Mutations in a minibinder against a BclA C-terminal domain-containing protein

The target is a BclA C-terminal domain-containing protein from Eubacteriales.

Target sequence: MGMQGNTGPTGPTGATGSAPDCSYAFFYQNGTLHISGLFGGLPIEGEGPRTDDIISDYGIFHILRPGVYWLNFDLNLPRASALSTRFTLQVNGNDLPGTFLRIEKEAGEPGFYAAQALIRLESASSFRLSSSSAFTISSTSPDDTLATLIIHQVE

Starting binder sequence: DQNILFFYLLKGIQKLPKVPKDIKRQIINGVRASPRKREAAEELFKKAGISEEEYKKVLDKADEELAKQ

Computed backbone of the complex, before any changes:
């Protein structure tokens, strides 16, 4: 398959005609955000495009291949909701510095929040978005997207 | 590698036909907690009443994929 063009190392797309050689995934959560435990992650269960080597399990995201991954996370909370929490990205059970997202939202305020990280994985790994508080937030429209997560291998 | 084995067990468990999501979750959580993933998976499949035909497919596929690593 990769014999016609440059089939070099995994990373940036090679010459024209090369198959993609990086992992990616898009997850989204419509309707309801719910997190109930100190050791759980925020479930983001809707699936868009993804490679076979990235899967989700109720707030725990598994990545099979080593590499460097760019993570993009956003929340769109309903105006009527209130939330006081701190999200932390945990990789293989460890808090990742630079990923503490503090939210102090009152009812009636806009609810957009975003965070990004790069993570270096040396082996088959998992990560989760841990919350300091348990909560449930529901939109009145079940089709509203309340959270998205993009995982994109860059190396 | 137990992380690679778990990855493929997880994929297989998620695809089990006609198994309720809460049962799949109970199995996954039990396997995640065990230091012996394959043995734990087999025991939990039996306790959940999953047919030997179905759970052996999951176990065999995970073994096959791990061997490719």
């Amino acid at each position: 398959m990769g014999m016609q063009g440059n089939t070099g190392p995994t990373g940036p797309t090679g010459a024209t005609g090369s198959a993609p050689d990086c992992s990616y995934a898009f997850f989204y959560q419509n309707g309801t955000l719910h997190i109930s435990g100190l050791f759980g992650g925020l479930p983001i269960e809707g699936e868009g495009p993804r490679t076979d080597d990235i899967i989700s399990d109720y707030g725990i995201f598994h990545i099979l291949r080593p590499g460097v991954y760019w993570l993009n996370f956003d929340l769109n909370l309903p105006r009527a909701s209130a939330l006081s929490t701190r999200f932390t990205l945990q990789v293989n059970g460890n808090d990742l510095p630079g990923t503490f997202l503090r939210i102090e939202k009152e009812a009636g305020e806009p609810g957009f929040y975003a965070a990004q990280a790069l993570i270096r994985l040396e082996s088959a790994s998992s990560f989760r978005l841990s919350s300091s508080s348990a909560f449930t937030i529901s939109s009145t429209s079940p089709d509203d997207t309340l959270a998205t997560l993009i995982i994109h291998q860059v190396e | 590698d137990q992380n690679i084995l778990f990855f493929y067990l997880l994929k297989g468990i998620q695809k089990l036909p006609k198994v309720p999501k809460d049962i799949k979750r109970q199995i996954i959580n039990g396997v995640r907690a065990s230091p012996r993933k394959r043995e734990a998976a087999e025991e939990l499949f039996k306790k959940a009443g999953i047919s030997e035909e179905e759970y052996k497919k999951v176990l065999d596929k995970a073994d096959e994929e791990l061997a490719k690593q």

All structures and binding effects described here are computed predictions, and none has been measured.

1. I4V, in the binder's first helix, is predicted to be harmless. Valine rests against target Leu64 as isoleucine does, so the extra carbon of Ile4 appears to contribute little. The starting sequence remains the working design.

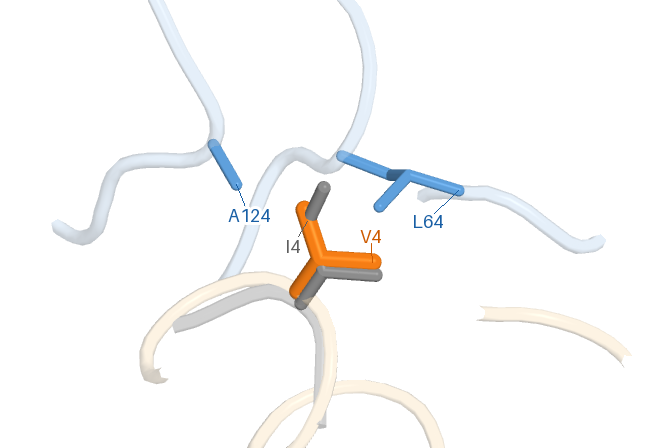
I4V near target Leu64 and Ala124, with the old side chain in gray, the new one in orange and target residues in blue. These views use one predicted model apiece and draw its polar contacts as dashes; the description keeps to bonds found in a majority of the models.

2. F7A/N29D/I50L is predicted to diminish binding greatly and is dropped. In helix 1, Phe7 covers target Asp53, Ile55, His62 and Leu64, whereas Ala7 reaches only His62. The binder shifts: its Ile4 leaves target Leu64, its Lys11 trades a backbone hydrogen bond for a salt bridge at target Asp52, and its Gln14 and Lys15 gain polar contacts with target Arg50 and Asp52, respectively. Binder positions 29 and 50 make no lasting contact, so the missing ring is the likeliest cause, though this candidate does not isolate it.

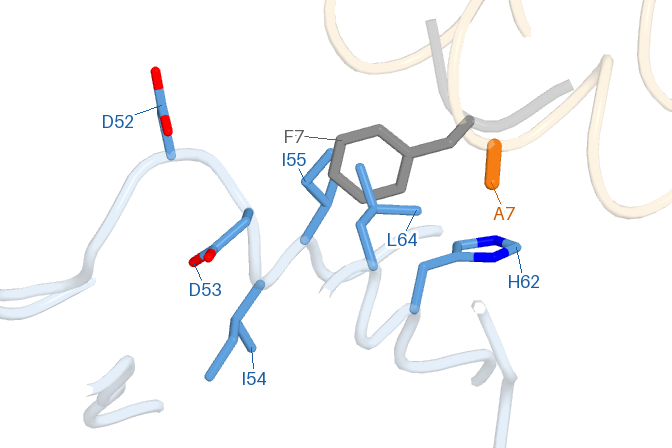
F7A with target Asp53, Ile55, His62 and Leu64.

3. The I4F candidate is predicted to bind more weakly. Phe4 still meets target Leu64, so no lost contact explains the result. A bulky, rigid ring may fit this spot less well than an aliphatic side chain. Ile4 stays.

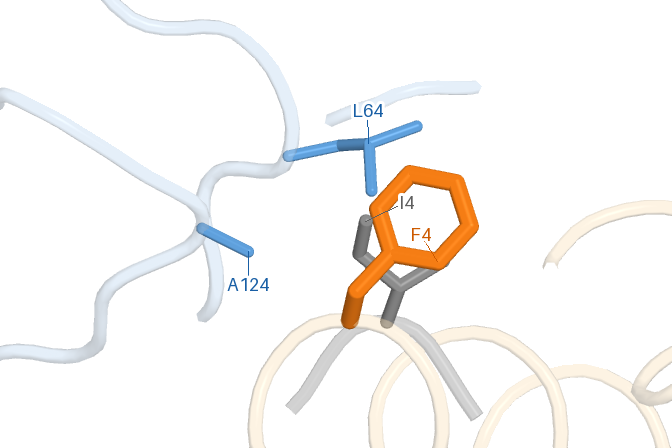
I4F beside target Leu64 and Ala124.

4. S51P is predicted to leave binding about the same and is not adopted. Neither serine nor proline engages the target from this binder loop, which seems to accept proline's restricted backbone.

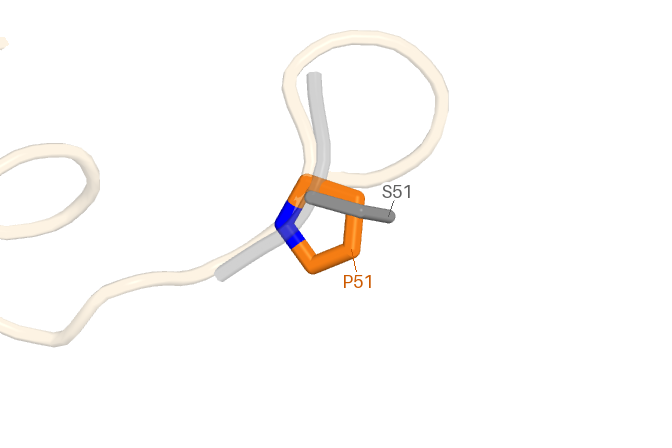
S51P, with no target residue close enough to be drawn.

5. L10E is predicted to be very harmful and is rejected. Leu10, in helix 1, lies against target Ile55, Asp57 and His62, but the glutamate variant cannot be placed reliably on the target. A carboxylate here would probably be costly to bury against Ile55 and be repelled by Asp57.

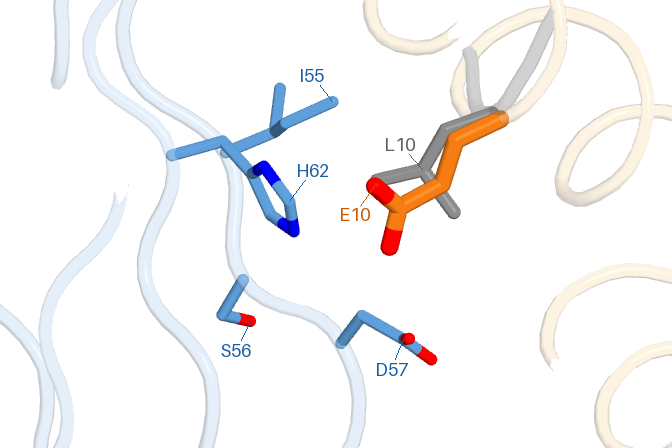
L10E laid onto the earlier design's pose, with target Ile55, Asp57 and His62.

6. R25A, in helix 2, is predicted to diminish binding. Binder Arg25 forms a salt bridge with target Asp57 and leans on target Tyr58, while alanine holds neither contact. The position appears to need a side chain long enough to span the gap, and arginine is retained.

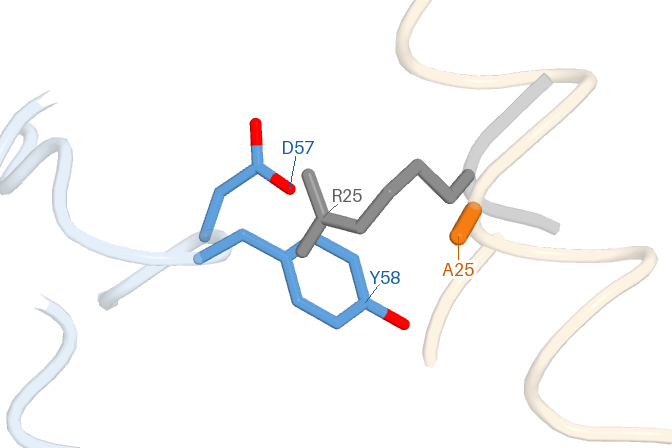
R25A with target Asp57 and Tyr58.

7. With I4T, predicted binding is essentially unchanged. Threonine only grazes target Leu64 and Ala124, where isoleucine sits firmly against Leu64. Close hydrophobic packing from binder position 4 therefore seems dispensable. The mutation is not carried forward.

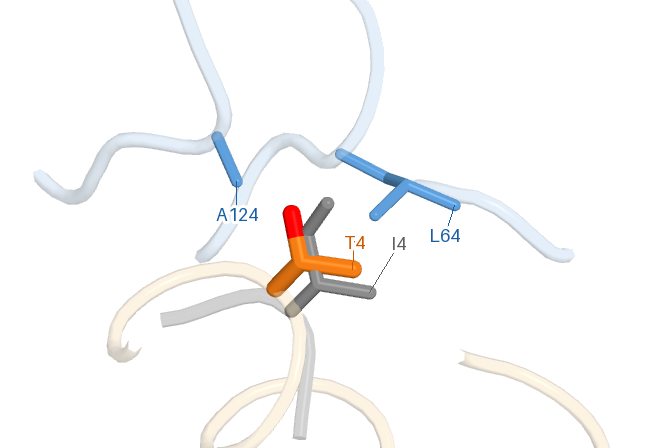
I4T beside target Leu64 and Ala124.

8. F7A alone is predicted to bind far more weakly and is discarded. Without the ring that spans target Asp53, Ile55, His62 and Leu64, the binder has no well-defined placement. A methyl group presumably leaves too much of this patch uncovered, and this mutation would be enough to account for candidate 2.

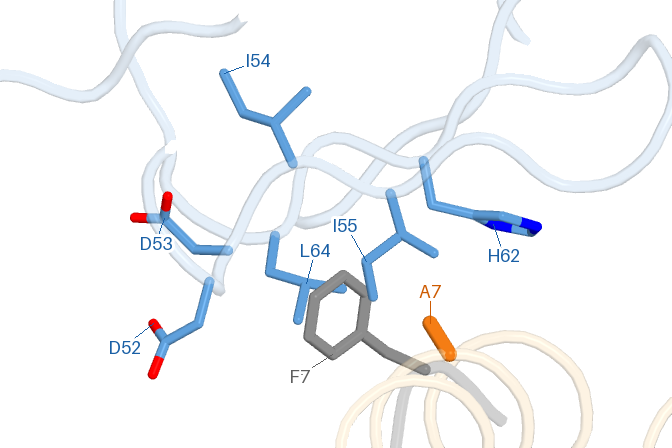
F7A among target Asp53, Ile55, His62 and Leu64.

9. L10I is predicted to boost binding. Isoleucine keeps leucine's contacts with target Ile55 and His62 but no longer touches Asp57. Branching closer to the backbone may fit the first two residues better while keeping nonpolar atoms away from the carboxylate. This candidate becomes the working design.

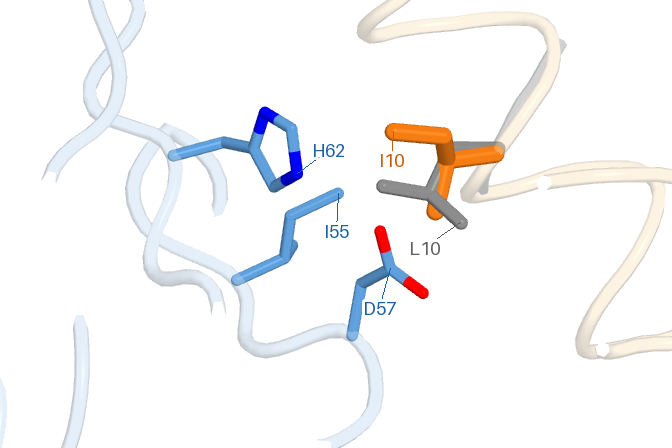
L10I with target Ile55, Asp57 and His62.

10. Y8F/G49N/K57E is predicted to be strongly harmful and is not kept. In the working design, Tyr8 of helix 1 contacts target Leu64, while the binder's loop residue Gly49 and helix 4 residue Lys57 have no stable target partner. The variant yields no dependable complex, so contacts cannot assign the loss. Replacing a flexible glycine could strain the fold, and added negative charge could be unwelcome near an aspartate-rich site.

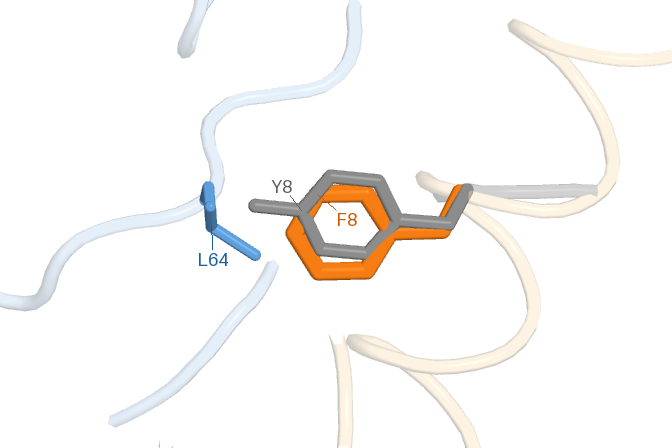
Y8F laid onto the earlier design's pose, with target Leu64.

11. The F6Q/I10N/K21W candidate is predicted to bind much more weakly and is set aside. Its position on the target is uncertain. Beforehand, binder Phe6 and Ile10 both touch target His62, and Ile10 also meets Ile55. Two polar amides would plausibly erode this hydrophobic face of helix 1, although their effect cannot be separated from that of the bulky tryptophan in helix 2.

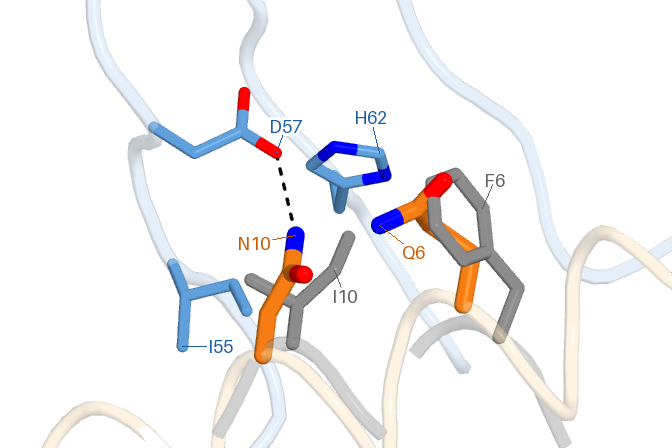
I10N and F6Q with target Ile55, Asp57 and His62.

12. F7A, now made alongside Ile10, is again predicted to diminish binding sharply. No reliable arrangement remains once the ring is taken away from target Asp53, Ile55, His62 and Leu64. Isoleucine one helical turn away evidently cannot compensate, and Phe7 stays.

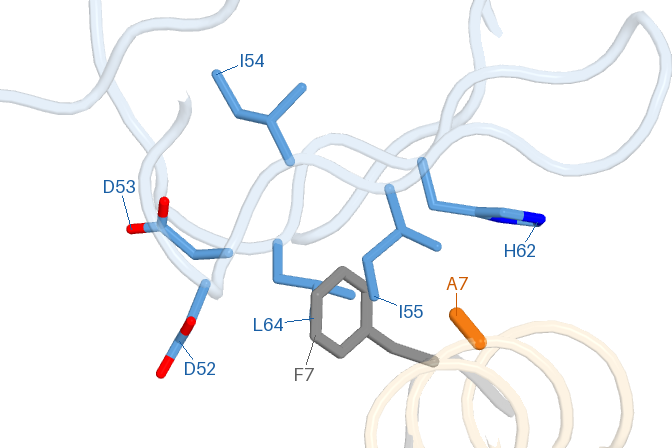
F7A and the surrounding target residues Asp53, Ile55, His62 and Leu64.

13. I4E is predicted to be harmless, and the working design is left as it is. Glutamate preserves the contact with target Leu64, perhaps through its methylene groups while the charge faces water. That would explain why binder position 4 accepts a residue that position 10 does not.

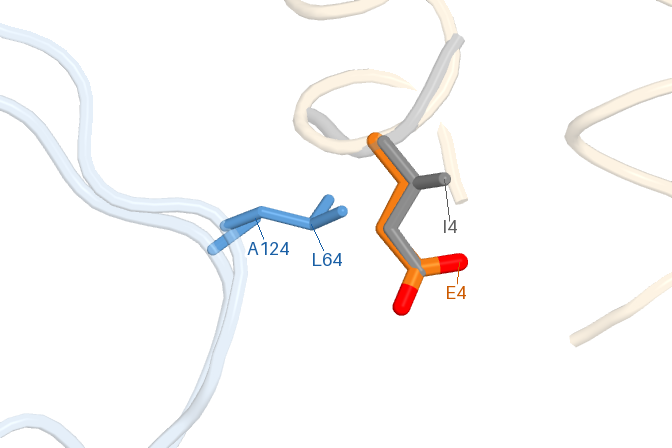
I4E beside target Leu64 and Ala124.

14. F7Y is predicted to be severely harmful and is rejected. Tyrosine keeps the ring's contacts with target Asp53, Ile55, His62 and Leu64 and adds hydrogen bonds to the target backbone at Asp52 and Asp53, so the contacts alone do not explain the loss. The hydroxyl may crowd the site, or stripping its water may cost more than the new bonds return.

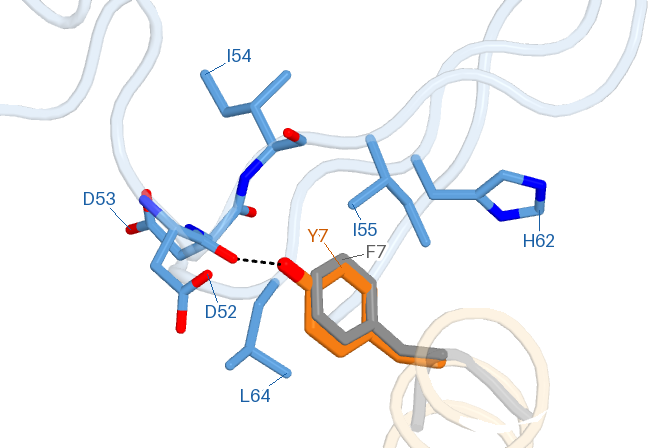
F7Y with target Asp52, Asp53, Ile55, His62 and Leu64.

15. P20E is predicted to be neutral and is not taken up. This binder loop position has no persistent target contact with either residue, which probably explains why the added charge matters little.

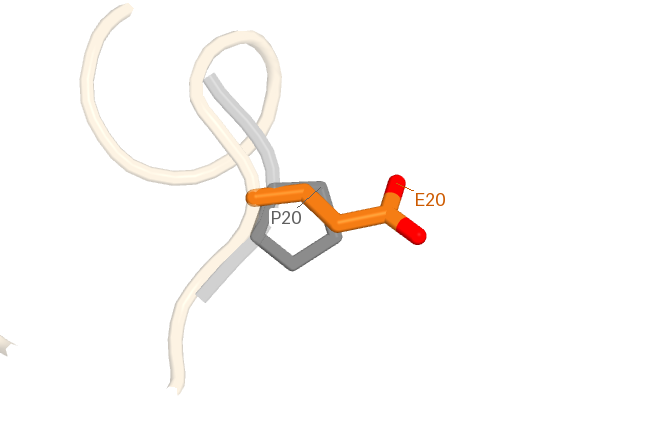
P20E, with no target residue near enough to appear.

16. The I4E/Y8F/I50V candidate is predicted to bind more tightly and becomes the working design. Binder Glu4 and Phe8 contact target Leu64 as their predecessors do, and loop residue 50 still has no steady partner, so the contacts offer no explanation. Phenylalanine may suit the nonpolar leucine better than tyrosine does. However, only I4E has been tested alone, with little effect, and Y8F is also present in candidate 10, so the gain belongs to the combination.

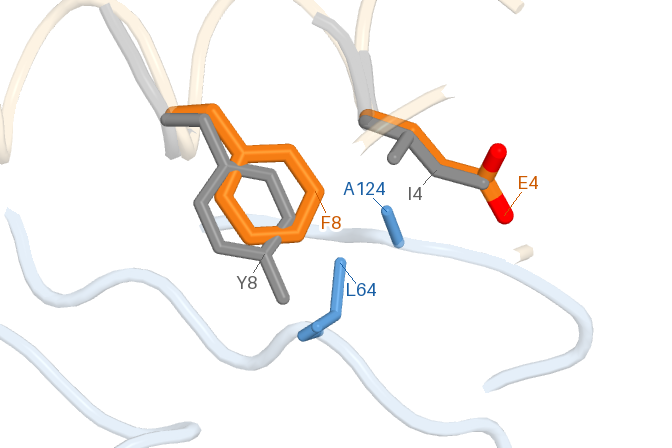
I4E and Y8F with target Leu64 and Ala124.

17. F6E/Q14N/R32D is predicted to diminish binding greatly and is dropped. In the working design, Phe6 lies on target His62, Gln14 of helix 1 hydrogen-bonds to the backbone of target Ser56, and Arg32 of helix 2 pairs with target Asp57 while touching Ile60. The variant has no trustworthy bound structure. Each mutation could contribute: Glu6 removes an aromatic surface, Asn14 shortens the amide's reach, and Asp32 replaces a salt bridge with like charges.

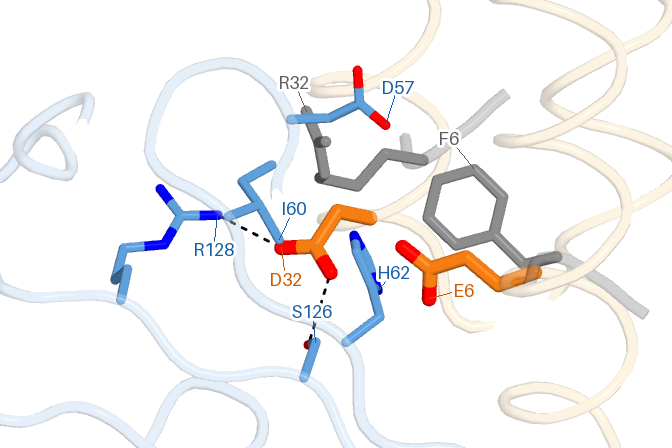
R32D and F6E with target Asp57, Ile60 and His62.

18. K11Y/Q14N/R25V is predicted to be highly harmful and is not retained. Before the change, Lys11 of helix 1 hydrogen-bonds to the backbone of target Asp52 and lies along Ile55. Binder Gln14 reaches target Ser56, and binder Arg25 rests on target Tyr58, by now without its salt bridge. The variant cannot be positioned with confidence. Shorter or stiffer replacements may miss the partners of these long, flexible side chains, but no single mutation can be blamed.

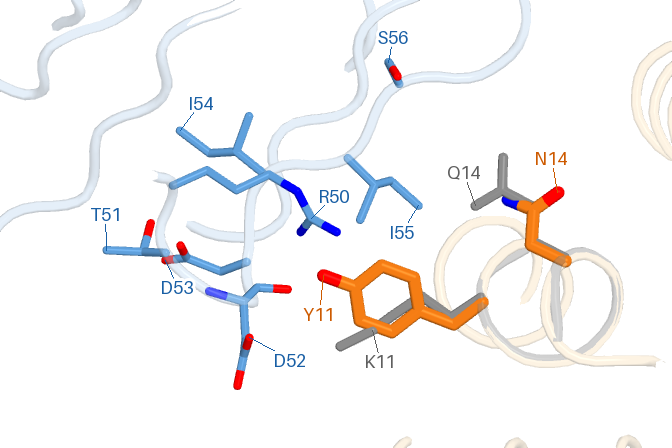
K11Y and Q14N laid onto the earlier design's pose, with target Asp52, Ile55 and Ser56.

19. With the reversion I10L, the design is predicted to bind more weakly. Leucine regains the contact with target Asp57 while keeping Ile55 and His62. This mirrors candidate 9 and suggests that shape matters more here than touching an additional residue. Ile10 is kept.

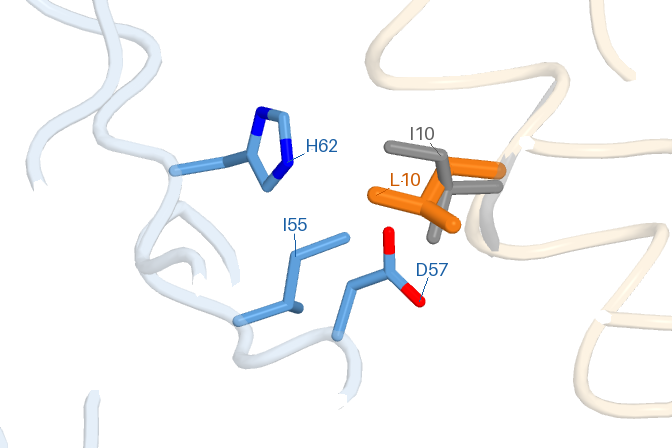
I10L with target Ile55, Asp57 and His62.

The best design overall is candidate 16, which carries I4E/Y8F/L10I/I50V and is predicted to bind far more tightly than the starting binder, with a confidently modelled interface.

Final binder sequence: DQNELFFFLIKGIQKLPKVPKDIKRQIINGVRASPRKREAAEELFKKAGVSEEEYKKVLDKADEELAKQ

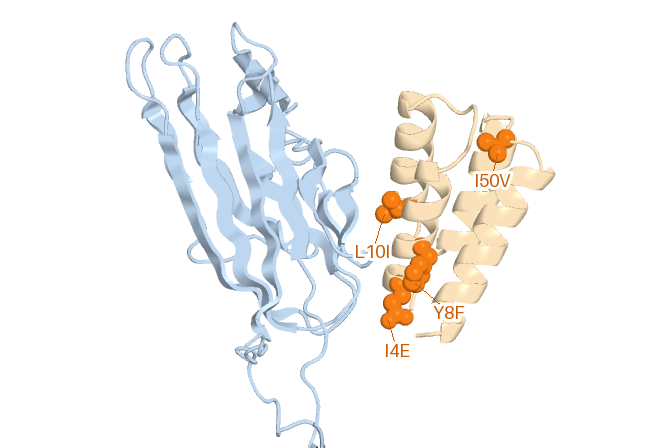
The final complex, with the target in pale blue, the binder in pale orange and side chains that differ from the start as orange spheres.

The predictions favor a binder whose first helix lays a hydrophobic face across target Ile55, His62 and Leu64. At its center are phenylalanine at position 7 and an aliphatic residue at position 10, with isoleucine preferred to leucine. Binder Phe6 and Phe8 flank them, although neither is tested alone. Around this core, long polar side chains appear useful: binder Lys11 and Gln14 reach the target backbone at Asp52 and Ser56, while binder Arg25 and Arg32 meet target Tyr58 and Asp57, respectively. Among these, only Arg25 is supported by a single mutation.

Binder position 4 accepts isoleucine, valine, threonine or glutamate, and loop positions 20 and 51 tolerate the changes tried. The predictions disfavor alanine or tyrosine at position 7, glutamate at 10, phenylalanine at 4 and alanine at 25. Less directly, the combined mutations argue against making the hydrophobic face more polar or placing an acidic residue opposite target Asp57.